The binder covers a mostly helical surface near the C-terminus of a type II toxin-antitoxin system HicA family toxin from Gammaproteobacteria, along with a neighbouring loop. It is an antibody Fv with a heavy chain (HC) and a light chain (LC). All structures and binding effects here are computed, and none has been measured.

Target: MNAKLDIQKTIEQLQQRKTNLCCEEVKSLLQSLGFEVRDGNRGGHKIFVHRGLPSFLSSSFNCGHGKNPEIKPAYIGKIIQVLKQYHDELEAYLEKTS

Starting design: VH: EVQLVESGGGLVQPGRSLKLSCLASGSSLRVYIMKWIRQAPGKGLEWVASISSKGGSTYYADTVKGRFTISRDNARNTLYLQMTSLRSEDTALYYCAALAVVEEFLFRWFWGPGTVVTVSS VL: EIVLTQSPTTMAASPGEKVTLNCLASSSVLSVTWYQQKSGASPKLWIYGTSNLASGVPNRFSGSGSGTSYSLAISSMEAEDVATYYCLHSYSGSPWTFGAGTKLELK

Predicted starting complex, target first:
């Protein structure tokens, strides 16, 4: 498994499908990189954390209502920024766990 | 506890070369990405170069591209910085920094004490 | 690329005074890291993820900010806080970007 390639593929999927990503797809993509996704204080609010990133605490996104709701593109942009900003630590984590 | 120790610094003339080393040590230690950071006398911190855990990716500050080469020997837990075409502006204390795991999933950045490079005619 | 501008360049404070150091990013970032460096020593991680104190950092220190504007604060200056403080941002495949530092002195 190549951690750098896995991170790159995830960023590409998020960029290409920015307007067509559902909440469960984003959750799955984050989980595939070792993030935990938790419910927040309100329905639809999601918080994600990663225990293997010493510099990252948490971030969030909102899911809409209904069955398999889409995520607003602004949240996808924020998720991409997290993957880029913490890339070095994320790569190290994925290499250790593979 | 993780320890990083740099060596290889010295006084050299402009245009000459030096090779710096950084040895990582510690019990059950695995070292991931490593970096060189430098600090000119009385100045701030400046990132110089980074190398991925397996050495497949290297990154350099524009001020050193084409002159400096970062490399690593993972069997010896050692990071290197080959410096060529040295200039007076390269005069600095050179720090090694490494991302390492010290418990099952506890990653931390560790720094060495640095090695002094003086480039003077 | 991201440029971090720290202000002031130098600050002096008396024991007990509140201190605030600023770090301005050229475009929005998710968080900054702060390092403390005492004269003659290696930099030490001080605050990470904008607001979390590293192990051993006294609780008189705090960090805050979002977007482009970040700060490190000391609620009550002590002599041992004399140091240079650097803010740092990291980005994929690119440098650790340091601010120029703020030198904090005892008045």
């Amino acid at each position: 498994m190549n951690a750098k390639l896995d991170i790159q593929k995830t960023i590409e999927q998020l960029q290409q499908r920015k307007t067509n990503l559902c909440c469960e797809e984003v959750k799955s993509l984050l989980q595939s990189l070792g993030f935990e996704v938790r419910d927040g204080n309100r329905g639809g609010h999601k918080i994600f954390v990663h225990r293997g990133l010493p510099s990252f605490l948490s971030s969030s996104f909102n899911c809409g209502h209904g069955k398999n709701p889409e995520i607003k593109p602004a949240y996808i942009g924020k998720i991409i920024q997290v993957l880029k900003q913490y890339h070095d630590e994320l790569e190290a984590y994925l290499e250790k766990t593979s | 506890e993780v320890q990083l120790v740099e060596s290889g610094g010295g006084l050299v003339q402009p245009g000459r070369s030096l090779k710096l080393s950084c040895l990582a040590s510690g019990s059950s230690l695995r070292v991931y990405i490593m970096k060189w950071i430098r600090q000119a006398p009385g100045k701030g911190l400046e990132w110089v170069a980074s190398i991925s855990s397996k050495g497949g990716s290297t990154y350099y500050a524009d001020t050193v591209k084409g002159r400096f080469t970062i490399s690593r020997d993972n069997a010896r837990n050692t990071l290197y910085l080959q410096m060529t075409s040295l200039r007076s502006e390269d005069t600095a204390l050179y720090y090694c920094a490494a991302l390492a795991v010290v418990e099952e999933f506890l990653f931390r950045w560790f720094w060495g004490p640095g090695t002094v490079v003086t480039v003077s005619s | 690329e991201i440029v971090l501008t720290q202000s002031p360049t130098t600050m002096a404070a008396s024991p007990g005074e509140k201190v605030t150091l600023n770090c301005l990013a050229s475009s929005s970032v998710l968080s900054v890291t702060w390092y403390q460096q005492k004269s003659g020593a290696s930099p030490k991680l001080w605050i990470y993820g904008t607001s979390n104190l590293a192990s051993g950092v006294p609780n008189r220190f705090s960090g805050s900010g979002s977007g482009t504007s970040y700060s490190l604060a000391i609620s009550s200056m002590e002599a041992e806080d004399v140091a240079t403080y650097y803010c740092l941002h990291s980005y994929s495949g690119s440098p650790w970007t340091f601010g120029a530092g703020t030198k904090l002195e005892l008045k």

Numbering is sequential along each chain, and residues without HC or LC belong to the target. Each variant is compared with the parent, the best design so far.

## Variant 1

Problem: What does HC V101D + LC L30N do to the starting design?

Solution: Predicted binding is reduced, and no reliable pose emerges. In the parent, HC Val101 rests against Lys96, and LC Leu30 covers Gln81, Val82 and Gln85. Both become polar, so lost hydrophobic packing is a plausible cause.

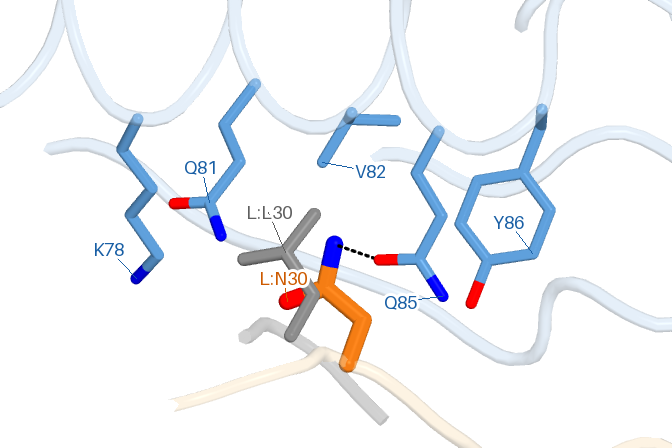
LC L30N near Gln81, Val82 and Gln85, with the old side chain gray, the new one orange and target residues blue. Dashes in these pictures mark polar contacts in a single prediction; a bond that most other predictions lack is treated as absent in the text.

## Variant 2

Problem: How does LC S28G + LC S92K compare?

Solution: Predicted binding is essentially unchanged, so the parent stays. LC Gly28 loses a backbone hydrogen bond to Gln81. LC Lys92 keeps serine's contact with His87 and its main-chain bond to Lys84, which needs no particular side chain.

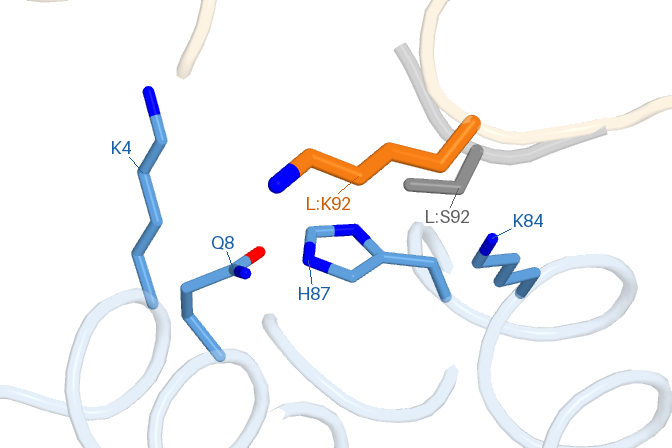
LC S92K near Lys84 and His87.

## Variant 3

Problem: What follows from HC K35S + HC S57V?

Solution: The variant comes out behind in the prediction, with no dependable pose. Serine cannot replace the salt bridge from HC Lys35 to Asp88, and valine lacks the hydroxyl with which HC Ser57 bonds to Lys4. Either loss could matter.

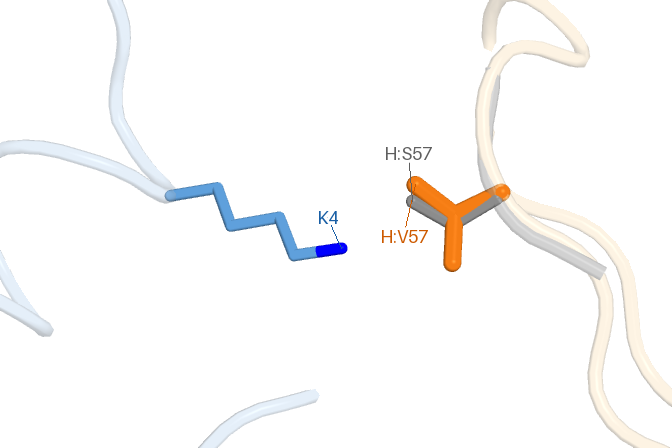
HC S57V near Lys4, overlaid on the parent's pose.

## Variant 4

Problem: How does HC K35E + HC E104D fare?

Solution: It is inferior by the score, and its placement is uncertain. HC Glu104 only grazes Lys96 in the parent, so suspicion falls on HC K35E, which would turn attraction to Asp88 into repulsion.

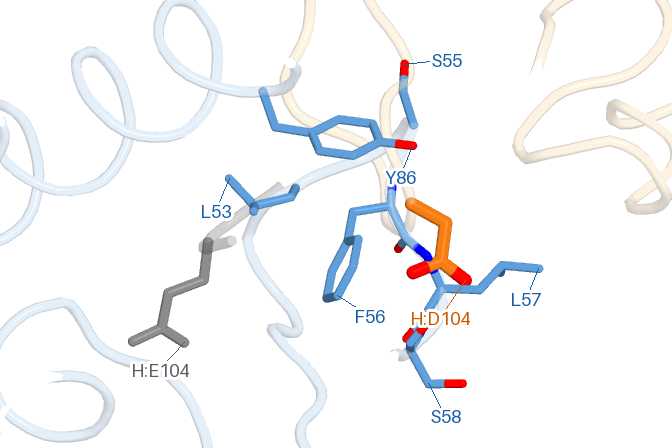
HC E104D with Ser55, Leu57 and Tyr86, overlaid on the parent's pose.

## Variant 5

Problem: What is the effect of LC S28N + LC S90D?

Solution: Predicted affinity decreases, and the pose is unresolved. The parent's LC Ser28 bonds to Gln81 through its backbone, which asparagine could also do. LC Ser90 lies near Gln85 and Asp88, where an added carboxylate may be repelled.

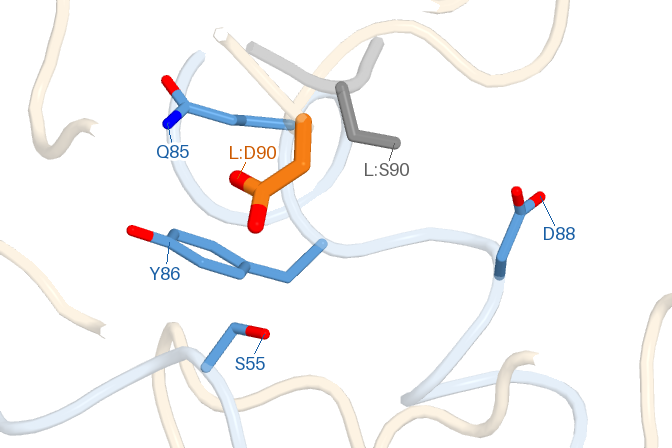
LC S90D near Gln85 and Asp88, overlaid on the parent's pose.

## Variant 6

Problem: Where does LC S90E + LC Y91F rank?

Solution: It comes out behind in the prediction, without a trustworthy pose. Phenylalanine keeps the ring that LC Tyr91 lays against Lys84. A second acid at LC 90 is therefore the likelier cause, though it is not tested alone.

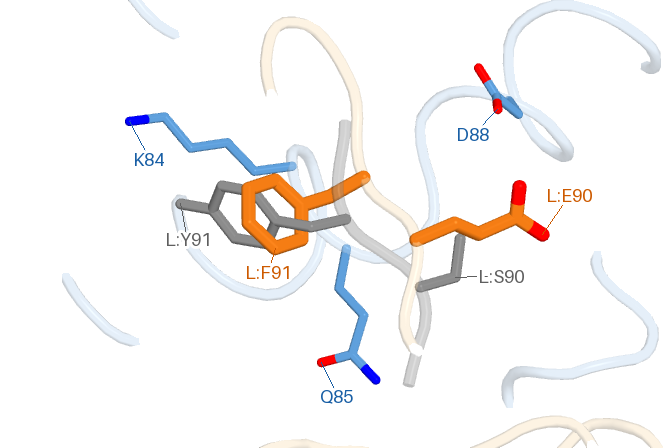
LC S90E + LC Y91F near Lys84, Gln85 and Asp88.

## Variant 7

Problem: What happens with HC E104D + LC N52K?

Solution: Predicted binding is improved, and this variant becomes the parent. HC Asp104 forms a backbone hydrogen bond to Lys96, and LC Lys52 lies against Leu57 as asparagine did, while LC Ser28 loses its bond to Gln81. Neither mutation can take sole credit, but HC E104D appears tolerated, pointing further to HC K35E in variant 4.

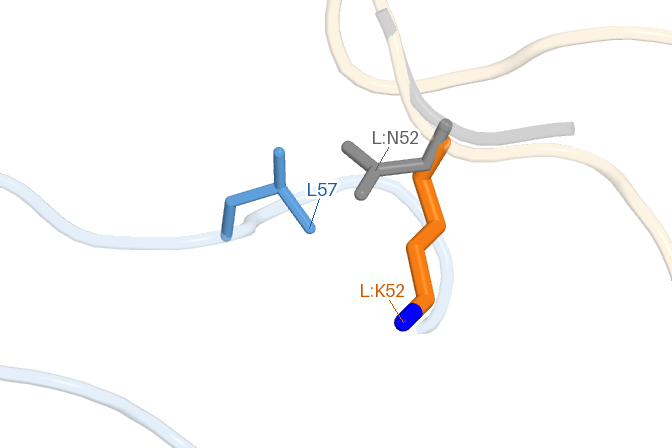
LC N52K beside Leu57.

## Variant 8

Problem: How does LC G49F + LC S90D affect this parent?

Solution: Predicted affinity decreases sharply, leaving no credible pose. LC Gly49 sits close to Ser55 and Leu57, where a phenyl ring may not fit. The acid at LC 90, beside Gln85, is again a suspect.

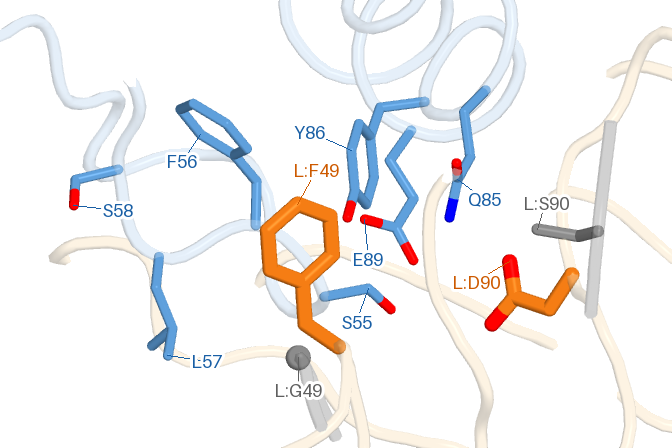
LC G49F + LC S90D near Ser55, Leu57 and Gln85, overlaid on the parent's pose.

## Variant 9

Problem: What comes of HC I33A + HC G55S?

Solution: The variant is superior by the score and is carried forward. HC Ala33 still touches Asp88, and HC Leu99 and HC Trp109 now reach it too, perhaps because alanine leaves room. HC 55 has no lasting target contact before or after. HC Leu106 replaces HC Phe107 against Pro54, and the HC Tyr32 contact with Lys96 disappears. So does the HC Ser57 bond to Lys4, suggesting it is dispensable.

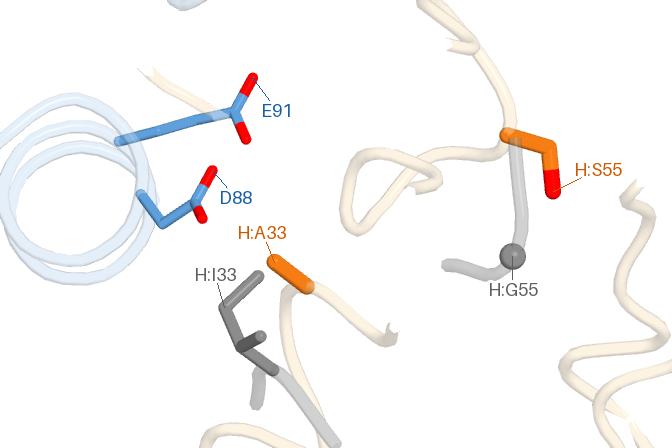
HC I33A + HC G55S with Asp88 and Glu91.

## Variant 10

Problem: How does HC D104I + LC L30K perform?

Solution: Predicted binding is greatly reduced, and the pose is unreliable. HC Asp104 by now only brushes Lys96, whereas LC Leu30 still covers Gln81, Val82 and Gln85. As with asparagine earlier, a polar replacement probably suits this patch poorly.

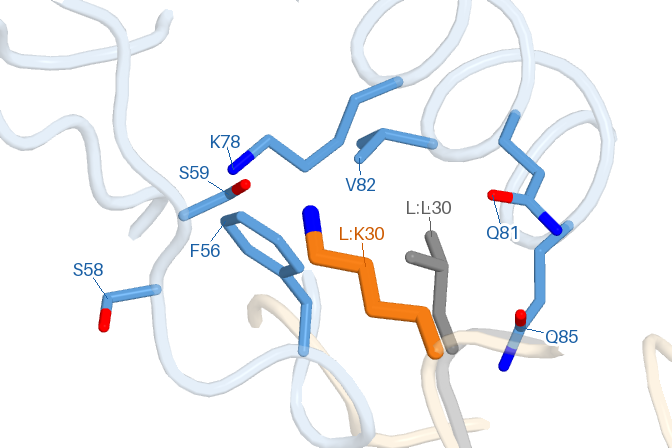
LC L30K near Gln81, Val82 and Gln85, overlaid on the parent's pose.

## Variant 11

Problem: What does HC L99K + LC K52E change?

Solution: It comes out far behind in the prediction, with no settled pose. HC Leu99 nestles against Asp88 and Glu89. Lysine might seem to complement these acids, but leucine's compact shape may matter more. The charge reversal at LC 52, beside Leu57, could also be responsible.

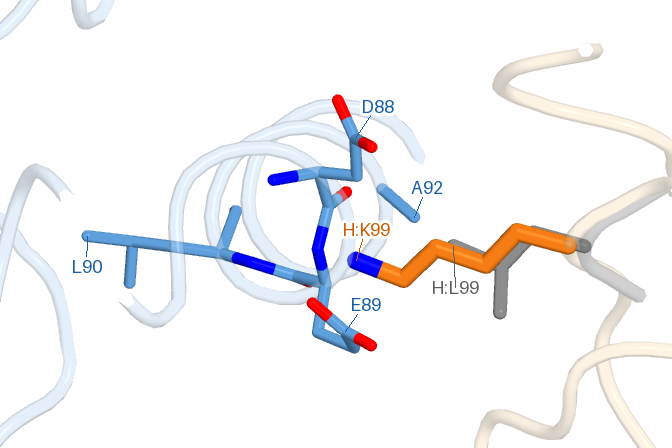
HC L99K near Asp88 and Glu89, overlaid on the parent's pose.

## Variant 12

Problem: What is the result of HC W109Y + LC H89N?

Solution: Predicted affinity increases, making this the new parent. HC Tyr109 trades tryptophan's hydrogen bond to Glu89 for one to Asp88, which it still lies against. LC Asn89 hydrogen-bonds to Gln85, where histidine was only touching, and LC Tyr91 gains contact with Gln81. Both smaller side chains may place their polar groups better, though their shares are unknown.

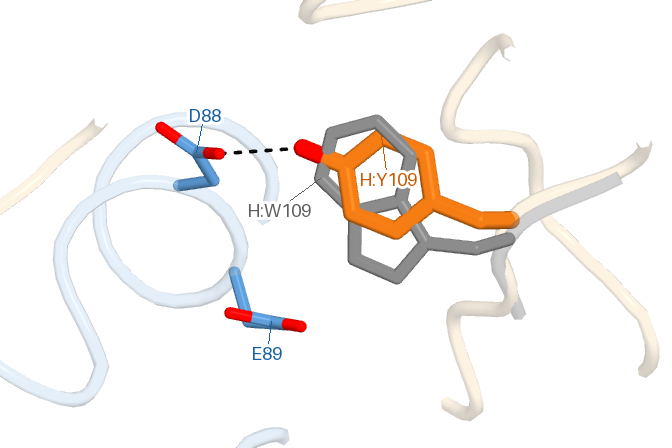
HC W109Y beside Asp88 and Glu89.

## Variant 13

Problem: How does HC Y59T + HC L106V measure up?

Solution: It is inferior by the score. HC Thr59 loses tyrosine's faint contact with His87, and HC Val106 scarcely reaches Pro54, against which leucine rested. Both side chains are probably too short.

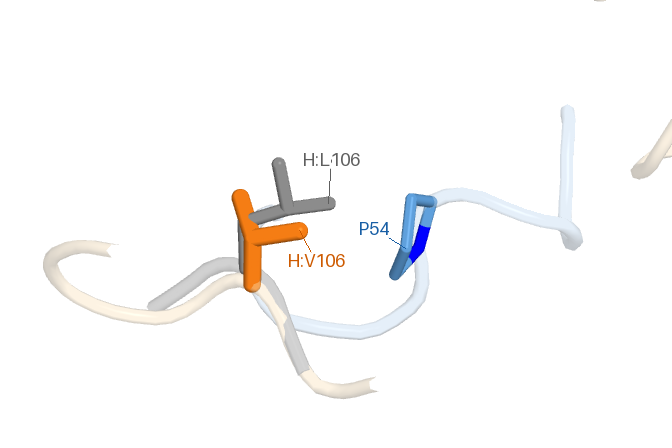
HC L106V near Pro54.

## Variant 14

Problem: What does HC L99Y + framework mutation LC Y48I produce?

Solution: Predicted binding is reduced, and the binder shifts. HC Tyr99 meets Ala92 instead of Asp88 and Glu89, while LC Ile48 retains contact with Pro54. HC Ser52 and HC Ser53 gain bonds to Glu95, but HC Arg30 loses its salt bridge there and HC Tyr32 leaves Ala92 and Glu95. Like lysine, tyrosine may be too long for HC 99.

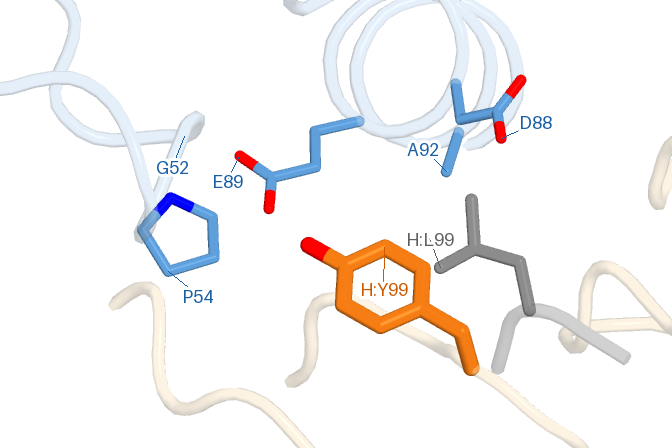
HC L99Y with Asp88, Glu89 and Ala92.

## Variant 15

Problem: What is the outcome of HC S52D + HC Y109F?

Solution: Predicted affinity decreases steeply, and no convincing pose remains. Phenylalanine lacks the hydroxyl that HC Tyr109 offers Asp88, and HC Asp52 puts an acid where serine skims Glu91. A lost bond, charge repulsion or both could explain it.

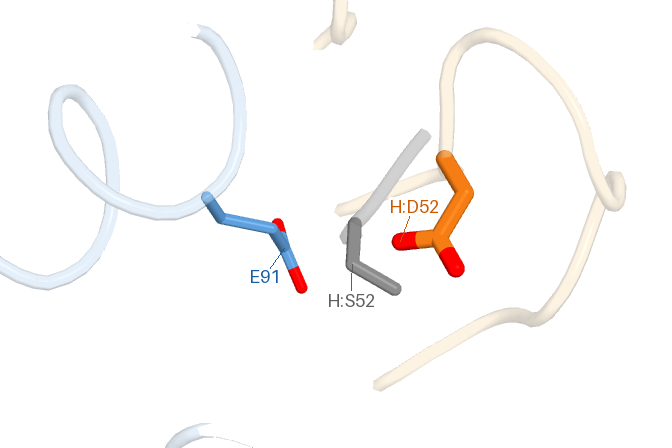
HC S52D near Glu91, overlaid on the parent's pose.

## Variant 16

Problem: How does HC D104E + LC S31L turn out?

Solution: Predicted binding is about unchanged, and the parent is kept. HC 104 grazes Lys96 with either acid. LC Leu31 swaps serine's hydrogen bond to Tyr86 for packing against it. Elsewhere, HC Ser52 gains a bond to Glu91 while LC contacts with Pro54 are lost, so the changes may offset one another.

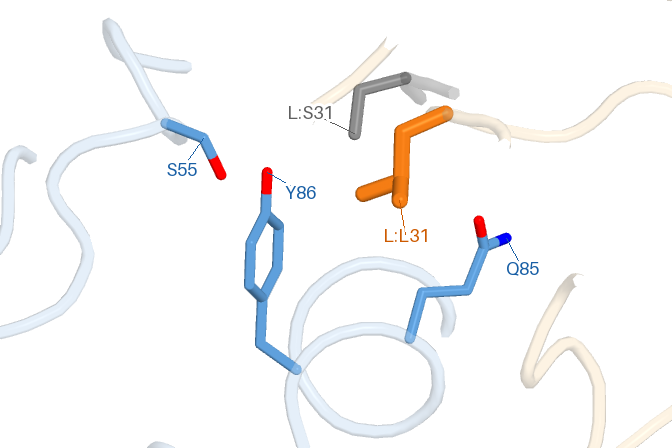
LC S31L near Ser55, Gln85 and Tyr86.

## What the target favors

Variant 12 is the best design, far ahead of the start in the prediction and with a confidently modelled interface. It carries HC I33A + HC G55S + HC E104D + HC W109Y + LC N52K + LC H89N.

Final design: VH: EVQLVESGGGLVQPGRSLKLSCLASGSSLRVYAMKWIRQAPGKGLEWVASISSKSGSTYYADTVKGRFTISRDNARNTLYLQMTSLRSEDTALYYCAALAVVEDFLFRYFWGPGTVVTVSS VL: EIVLTQSPTTMAASPGEKVTLNCLASSSVLSVTWYQQKSGASPKLWIYGTSKLASGVPNRFSGSGSGTSYSLAISSMEAEDVATYYCLNSYSGSPWTFGAGTKLELK

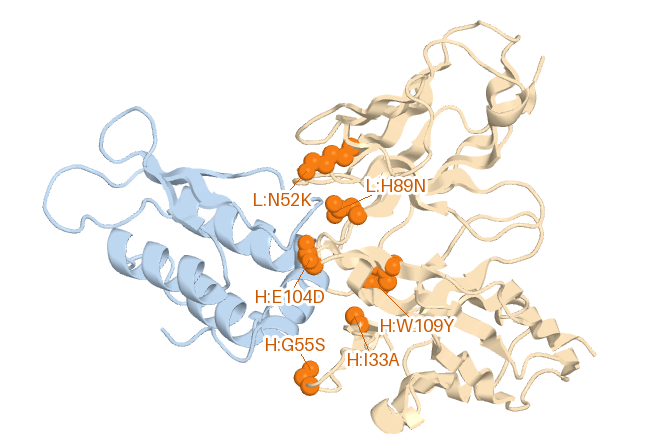
The final complex, with the target pale blue, the binder pale orange and side chains that differ from the start as orange spheres.

Because mutations come in pairs, preferences at single positions are inferences. The predictions favor surrounding Asp88 with a positive charge at HC Lys35, a hydroxyl at HC Tyr109, a small HC Ala33 and a compact, hydrophobic HC Leu99. Gln85 suits neutral polar partners at LC Asn89 and LC Ser90, with hydrophobic LC Leu30 covering it and Val82.

Further along the helix, HC Arg30 and HC Ser53 pair with Glu95, while HC Val101, HC Phe105 and HC Phe107 form a nonpolar cover over Ala92, Tyr93 and Lys96. At the loop, the predictions favor leucine's reach from HC 106 to Pro54 and a tiny LC Gly49 beside Ser55.

They argue against acids at HC 35, HC 52 and LC 90, polar replacements for LC Leu30 or HC Val101, and longer side chains at HC 99 or LC 49.